Side-chain preferences of a minibinder against a bacterial TRX domain protein

The target is a bacterial spermatogenesis-associated protein 20-like TRX domain-containing protein, possibly a single domain of it: MTNRLAKSQSLYLRKHAENPVDWWPWSEEALETARREDKPIFLSIGYSSCHWCTVMEGEAFSDEKIAQYLNEKFLPIKVDREERPDVDSIYMQALQMLTGQGGWPLNIFLTPDDLTPFVGGTYFPVEPRYGRPGFLEVLQKIRGFYDIEKINLTT

The starting design is a 92-residue minibinder: SEPIELAIQAMIPRNARRIIRIAEKYGVSLMEVRRVMEKHAEEDPEAAKFVEEASKFMMSGSTDKEIMKRLMRMGRKFLEVVDKKVKELKEQ

A model of the two together, with the target as the first chain:
């Protein structure tokens, strides 16, 4: 099965076309879909020769359980920084504020209504390691915080 | 440090917007706001407690909704103080 990246002219994006993650390219259609379905955006930015981008592509983005949850609860968007240096620049500043450092893969979670960055990181392991939880647990926490905010009427 | 990074990541979209609004309101960069947050966490025991609790929660496997709600409230109070501290710096 392939996702929407199969038709991209970017080699970096095409390398992700057979991921179980149902990647969208950065587009008005993707952004509108996220708004309509009320899904936080998972924005992932990288480039062809990025070592850790390749590692994450082969690990977290190829994991079936992670992909199932990501496809169900988020709108995943993949960006090649060489095609969209404007998008890369904006969200690199956000990553630096959120984490204190920059780097690739640049992973940022955005609100669907106004694209407010609220979580960021570079590498997320599939399984807990280096004192960090696994990526599925991270996604579950992020979606949990998002859902609680949407229910909050007067608290 | 790593604990403040995890605490920032535990903040909900509303608190992320508050960080952005602080920067805009006082004409400072997001990194300047982050530096004030770091100093607040170092200087204030309740701020340090929030950072420690948020960090532990984000490192855990837990998705306990009552803990999430408490962290969201603590994060809001944390940023109310940061707002005041950034304001004070600009008035100097």
């Amino acid at each position: 099965m392939t996702n929407r990246l199969a038709k991209s002219q970017s080699l970096y994006l095409r390398k992700h076309a057979e991921n179980p993650v149902d990647w969208w390219p950065w587009s008005e259609e993707a952004l509108e879909t996220a708004r309509r379905e009320d899904k936080p955006i998972f924005l992932s930015i990288g480039y062809s020769s990025c070592h850790w981008c390749t590692v994450m592509e082969g690990e977290a983005f190829s994991d079936e359980k992670i992909a199932q949850y990501l496809n169900e609860k988020f709108l995943p968007i993949k960006v090649d920084r060489e095609e969209r240096p404007d998008v890369d620049s904006i969200y690199m500043q956000a990553l630096q504020m959120l984490t204190g450092q920059g780097g690739w893969p640049l992973n940022i979670f955005l609100t669907p209504d106004d694209l407010t960055p609220f979580v960021g990181g570079t590498y997320f392991p599939v399984e807990p390691r280096y004192g960090r939880p696994g990526f599925l647990e991270v996604l579950q926490k992020i979606r949990g915080f998002y859902d609680i905010e949407k229910i909050n009427l007067t608290t | 440090s790593e604990p403040i990074e995890l605490a920032i990541q535990a903040m909900i979209p509303r608190n992320a917007r508050r960080i952005i609004r602080i920067a805009e309101k006082y004409g400072v960069s997001l990194m300047e706001v982050r530096r004030v947050m770091e100093k607040h966490a170092e200087e204030d025991p309740e701020a340090a407690k929030f950072v420690e609790e948020a960090s532990k929660f984000m490192m855990s496997g837990s998705t306990d909704k009552e803990i999430m709600k408490r962290l969201m409230r603590m994060g809001r109070k944390f940023l109310e103080v940061v707002d005041k501290k950034v304001k004070e710096l600009k008035e100097q």

The site includes a target helix bearing Met97, Leu98 and Thr99, a loop and strand running from Thr111 to Gly120, and another helix presenting Lys141, Phe145, Ile148 and Glu149. All five binder helices reach this surface. Every structure and binding effect described here is inferred by computation, not observed in an experiment.

Round 1. Introduce M11L and R34I, and the prediction is a decline in binding. Binder Arg34 hydrogen-bonds to the backbone of target Met97 and Leu98, whereas isoleucine has no side-chain donor and only rests against Met97. Binder Leu11, like the methionine before it, scarcely reaches the target. The lost bonds are a plausible cause, although the two substitutions are not tested separately.

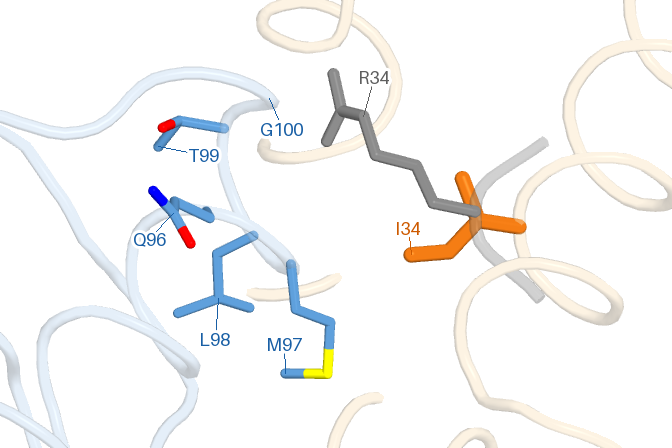
R34I beside target Met97 and Leu98, with the old side chain gray, the new one orange and target residues blue. Throughout, dashed lines are the polar contacts of just the one model drawn; the text counts only contacts that most of the models share.

Round 2. For predicted binding, E5L, P13Y and F57I together are very harmful. In the starting binder, Glu5 meets target Thr99, Pro13 sits among target Thr111, Phe118, Tyr146 and Glu149, and Phe57 lies against target Lys141 and Phe145. The variant cannot be placed reliably, so its contacts are unknown. Tyrosine may be too large for the space proline occupies.

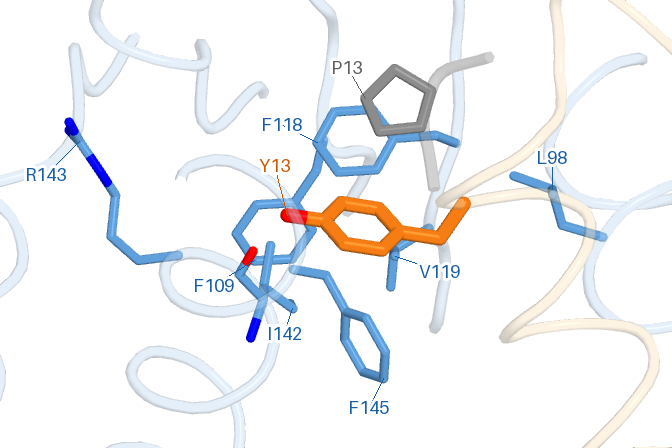
P13Y laid onto the earlier design's pose, near target Phe118, Val119 and Phe145.

Round 3. Against the starting design, E5S is predicted to give a better binder, and it is carried forward. Binder Ser5 keeps glutamate's contact with target Thr99 and adds a hydrogen bond to its backbone, suggesting that a short side chain fits this helix end well. Elsewhere, binder Ile20 gains contact with target Pro117, and the backbone of binder Met58 bonds to target Lys141.

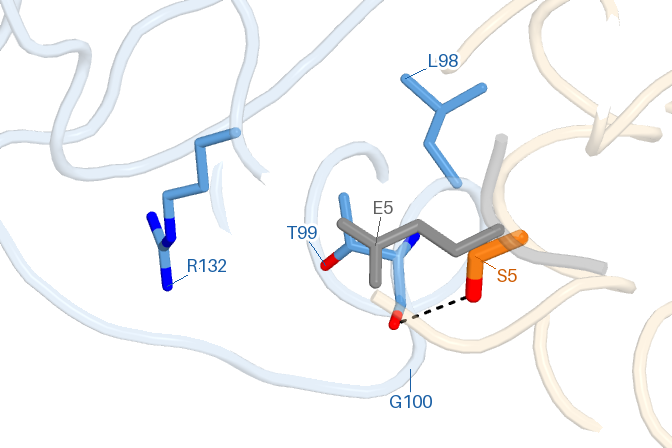
E5S beside target Leu98, Thr99 and Gly100.

Round 4. Predicted affinity after R34V is greatly reduced. Valine still touches target Met97 but cannot replace arginine's hydrogen bonds or its reach to target Gly100. Binder Ser5 and Ile8 also lose their hold on target Thr99 and Leu98, so the arginine may help seat the binder's first helix.

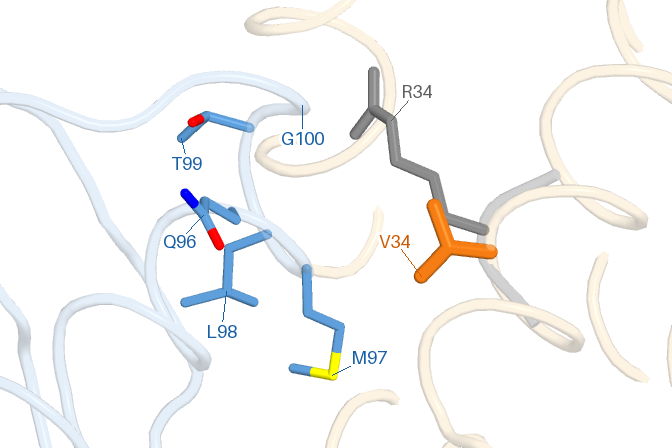
R34V beside target Met97, Leu98 and Gly100.

Round 5. According to the structural model, R34F decreases binding. The ring lies against target Met97, but both hydrogen bonds to the target backbone disappear. Bulk alone appears unable to stand in for arginine's polar tip.

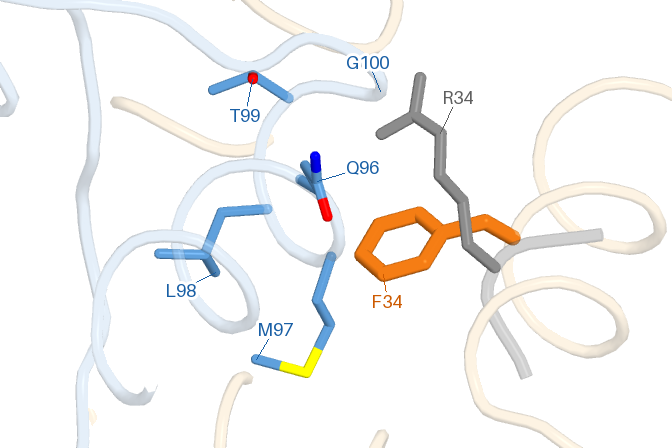
R34F beside target Gln96, Met97 and Leu98.

Round 6. Introduce S5N, and the expected result is weaker binding. Asparagine touches target Thr99 and bonds to its backbone just as serine does, so the local contacts do not explain the decline. Farther away, the backbone of binder Met58 loses its bond to target Lys141.

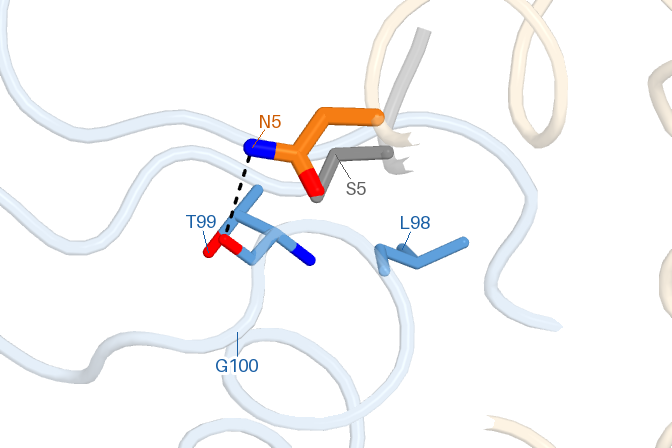
S5N beside target Leu98, Thr99 and Gly100.

Round 7. For modelled binding, F57W is strongly detrimental. Binder Phe57 rests on target Phe145 and bonds through its backbone to target Lys141. Tryptophan touches both, but the bond is lost and the binder shifts, taking its Ser5 and Ile8 off target Thr99 and Leu98. The larger ring seems to fit only at the expense of contacts elsewhere.

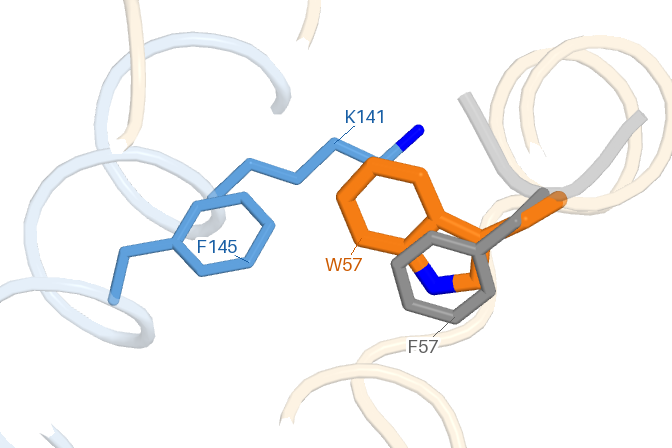
F57W beside target Lys141 and Phe145, with the old binder laid onto the new pose.

Round 8. Against the best design so far, R17Q is predicted to give a poorer binder. Binder Arg17 forms salt bridges with target Asp113, Asp114 and Glu149. Glutamine preserves the contact with target Thr116 but offers the acidic cluster only a hydrogen bond to Asp114, which suggests that positive charge matters here.

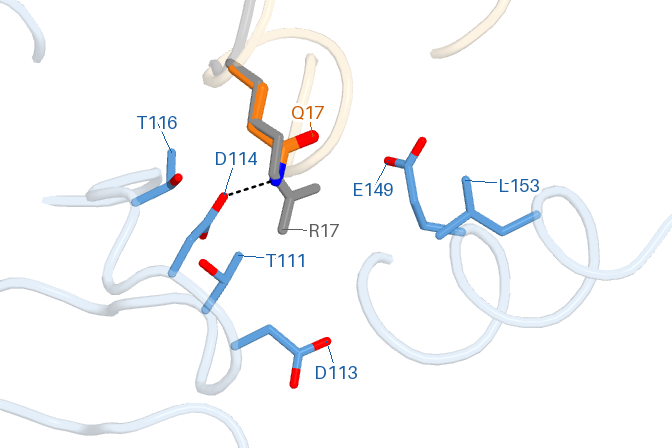
R17Q among target Asp113, Asp114, Thr116 and Glu149.

Round 9. Computed affinity after R34L is sharply lower. Leucine retains only the contact with target Met97, while binder Ile19, Ile20 and Met31 lose theirs with target Met97, Pro117 and Gln96. Branched and aromatic replacements alike thus fall short, probably because none can hydrogen-bond to the target backbone as arginine does.

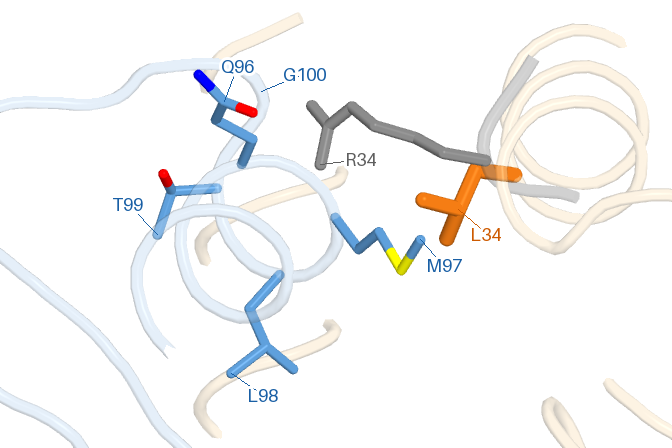
R34L beside target Gln96, Met97 and Leu98.

Round 10. In the model, I8W, Q9F and T63K together decrease binding. Binder Trp8 meets target Val138 instead of Leu98, and binder Phe9 finds no stable partner, giving up glutamine's bond to the backbone of target Gly120. Binder Lys63 bonds to target Gln140, where threonine had no lasting contact, but this apparently does not offset the losses.

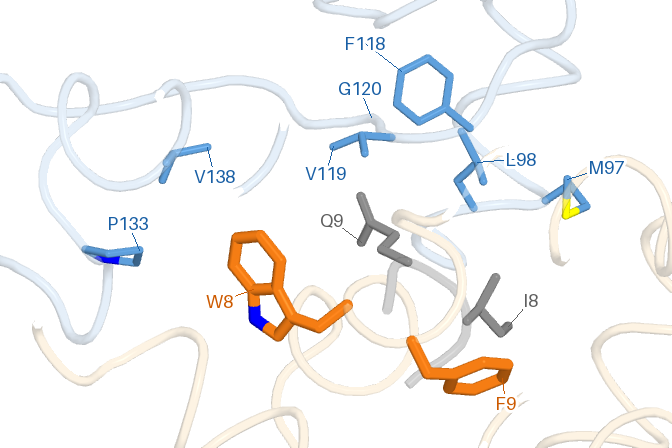
Q9F and I8W near target Leu98, Gly120 and Val138.

Round 11. Introduce R17I, I20V and M31I, and predicted binding falls steeply. Binder Ile17 places hydrocarbon against target Asp114 and forfeits the salt bridges, while the shorter Val20 only grazes target Pro117. Binder Ile31 keeps target Gln96 and adds Gln93. Given R17Q, the lost charge probably contributes, though its share is uncertain.

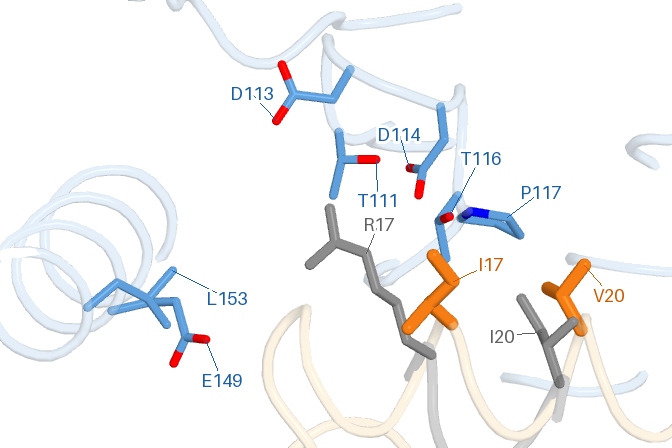
R17I and I20V near target Asp113, Asp114 and Pro117.

Round 12. For computed binding, K65L, M68W and K69V are harmful. Binder Leu65 loses most of lysine's contact with target Ile148, and position 69 remains marginal. Binder Trp68 adds target Glu149 to methionine's partners, Phe145 and Ile148, but the backbone of binder Ser60 loses its bond to target Lys141. The design carrying only E5S remains the best so far.

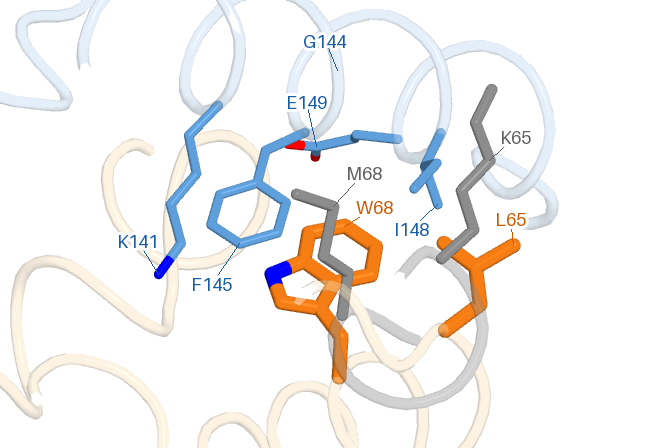
M68W and K65L near target Phe145, Ile148 and Glu149.

Round 13. Against the best design so far, I12L and I20Y are predicted to give a much better binder, and both are kept. Where binder Ile20 met only target Pro117, tyrosine spans Met97, Thr116 and Pro117 and hydrogen-bonds to the Pro117 backbone. Binder Leu12 settles against target Phe145 and Glu149, whereas isoleucine hardly reached the surface. Tyrosine's pairing of a broad ring with a hydroxyl may suit this site, but either substitution could contribute.

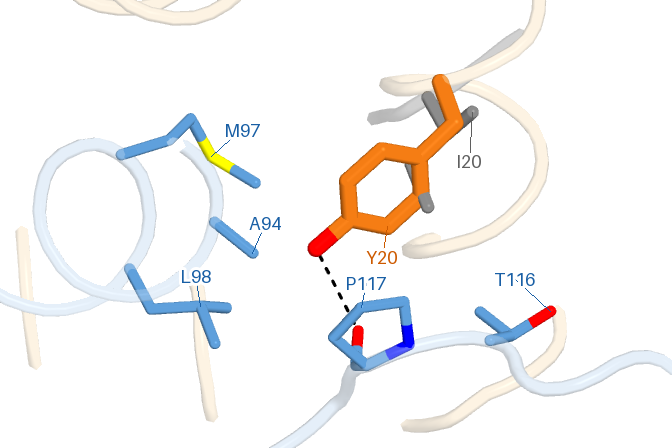
I20Y beside target Met97, Thr116 and Pro117.

Round 14. Expected affinity after K65R is essentially unchanged, and lysine stays. The binder side chain exchanges contact with target Asn152 for Ile148 while keeping its charge. Either long, basic residue seems acceptable here.

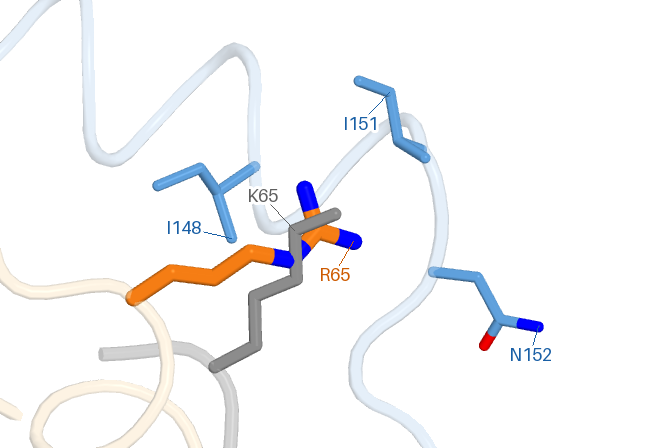
K65R beside target Ile148 and Asn152.

Round 15. According to the structural model, S5G, I8L and L12G increase binding, and all are carried forward. Binder Leu8 preserves the contact with target Leu98, while the glycines largely relinquish target Thr99, Phe145 and Glu149. Elsewhere, binder Arg34 recovers a bond to the target Leu98 backbone that was lost in round 13, and binder Pro13 and Phe57 gain contact with target Tyr146 and Lys141, respectively. Smaller residues may let the rest of the interface settle, since the local contacts alone do not explain the gain.

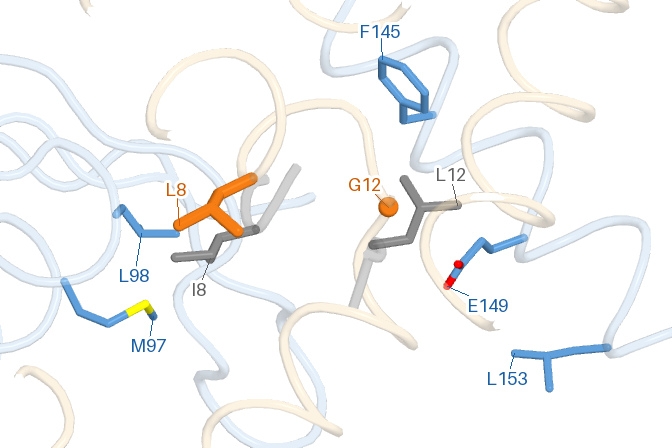
L12G and I8L near target Leu98, Phe145 and Glu149.

Round 16. Introduce R14S and G61P, and the prediction is no appreciable shift in binding, so neither is kept. Binder Ser14 retains the backbone bond to target Glu149 and trades arginine's packing against Glu149 and Leu153 for another hydrogen bond to Glu149. Binder Pro61, like glycine, only skims target Glu137 and Lys141.

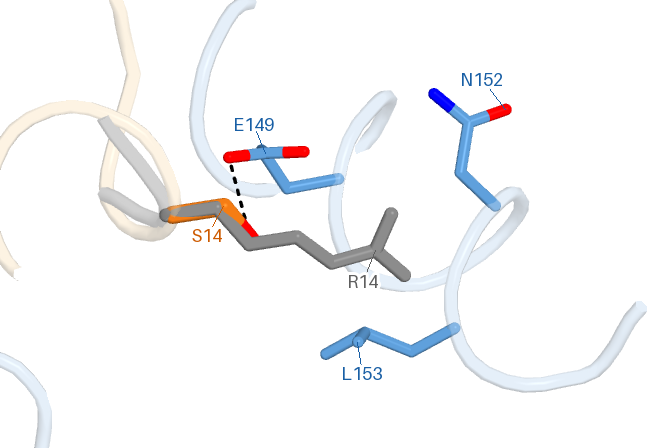
R14S beside target Glu149, Asn152 and Leu153.

The best design overall comes from round 15. It differs from the start by E5G, I8L, I12G and I20Y, and is predicted to bind far better, through a confidently modelled interface.

Its sequence is: SEPIGLALQAMGPRNARRIYRIAEKYGVSLMEVRRVMEKHAEEDPEAAKFVEEASKFMMSGSTDKEIMKRLMRMGRKFLEVVDKKVKELKEQ

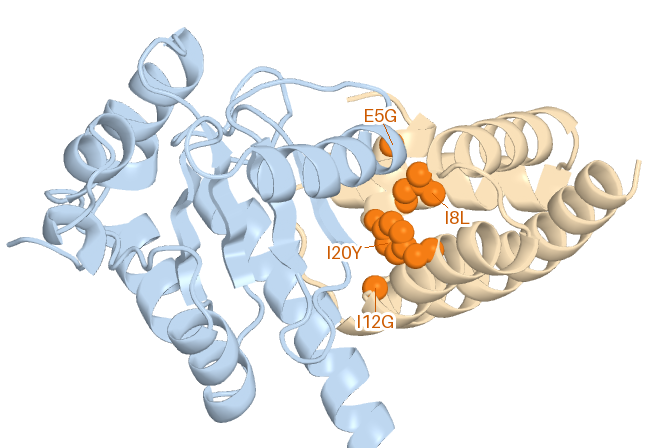
The final complex, with the target pale blue, the binder pale orange and side chains that differ from the start as orange spheres.

The predictions favor a binder that combines packing with hydrogen bonds to the target backbone. Binder Arg34 bonds to target Met97 and Leu98, and binder Arg17 supplies positive charge to target Asp113 and Asp114; both preferences are supported by single substitutions. Binder Tyr20 and Gln9 bond to the backbone of target Pro117 and Gly120, although their support comes from combined changes. Binder Phe57, Met68 and Met72 provide hydrophobic cover for target Phe145, and the compact Pro13 lies against target Phe118. Small residues appear to suit binder position 5, and glycine is accommodated at position 12.

The predictions disfavor hydrophobic replacements for binder Arg34, loss of charge at position 17 and tryptophan at position 57. Large aromatic residues at binder positions 8, 9, 13 and 68 also warrant caution, though each is tested only alongside other substitutions.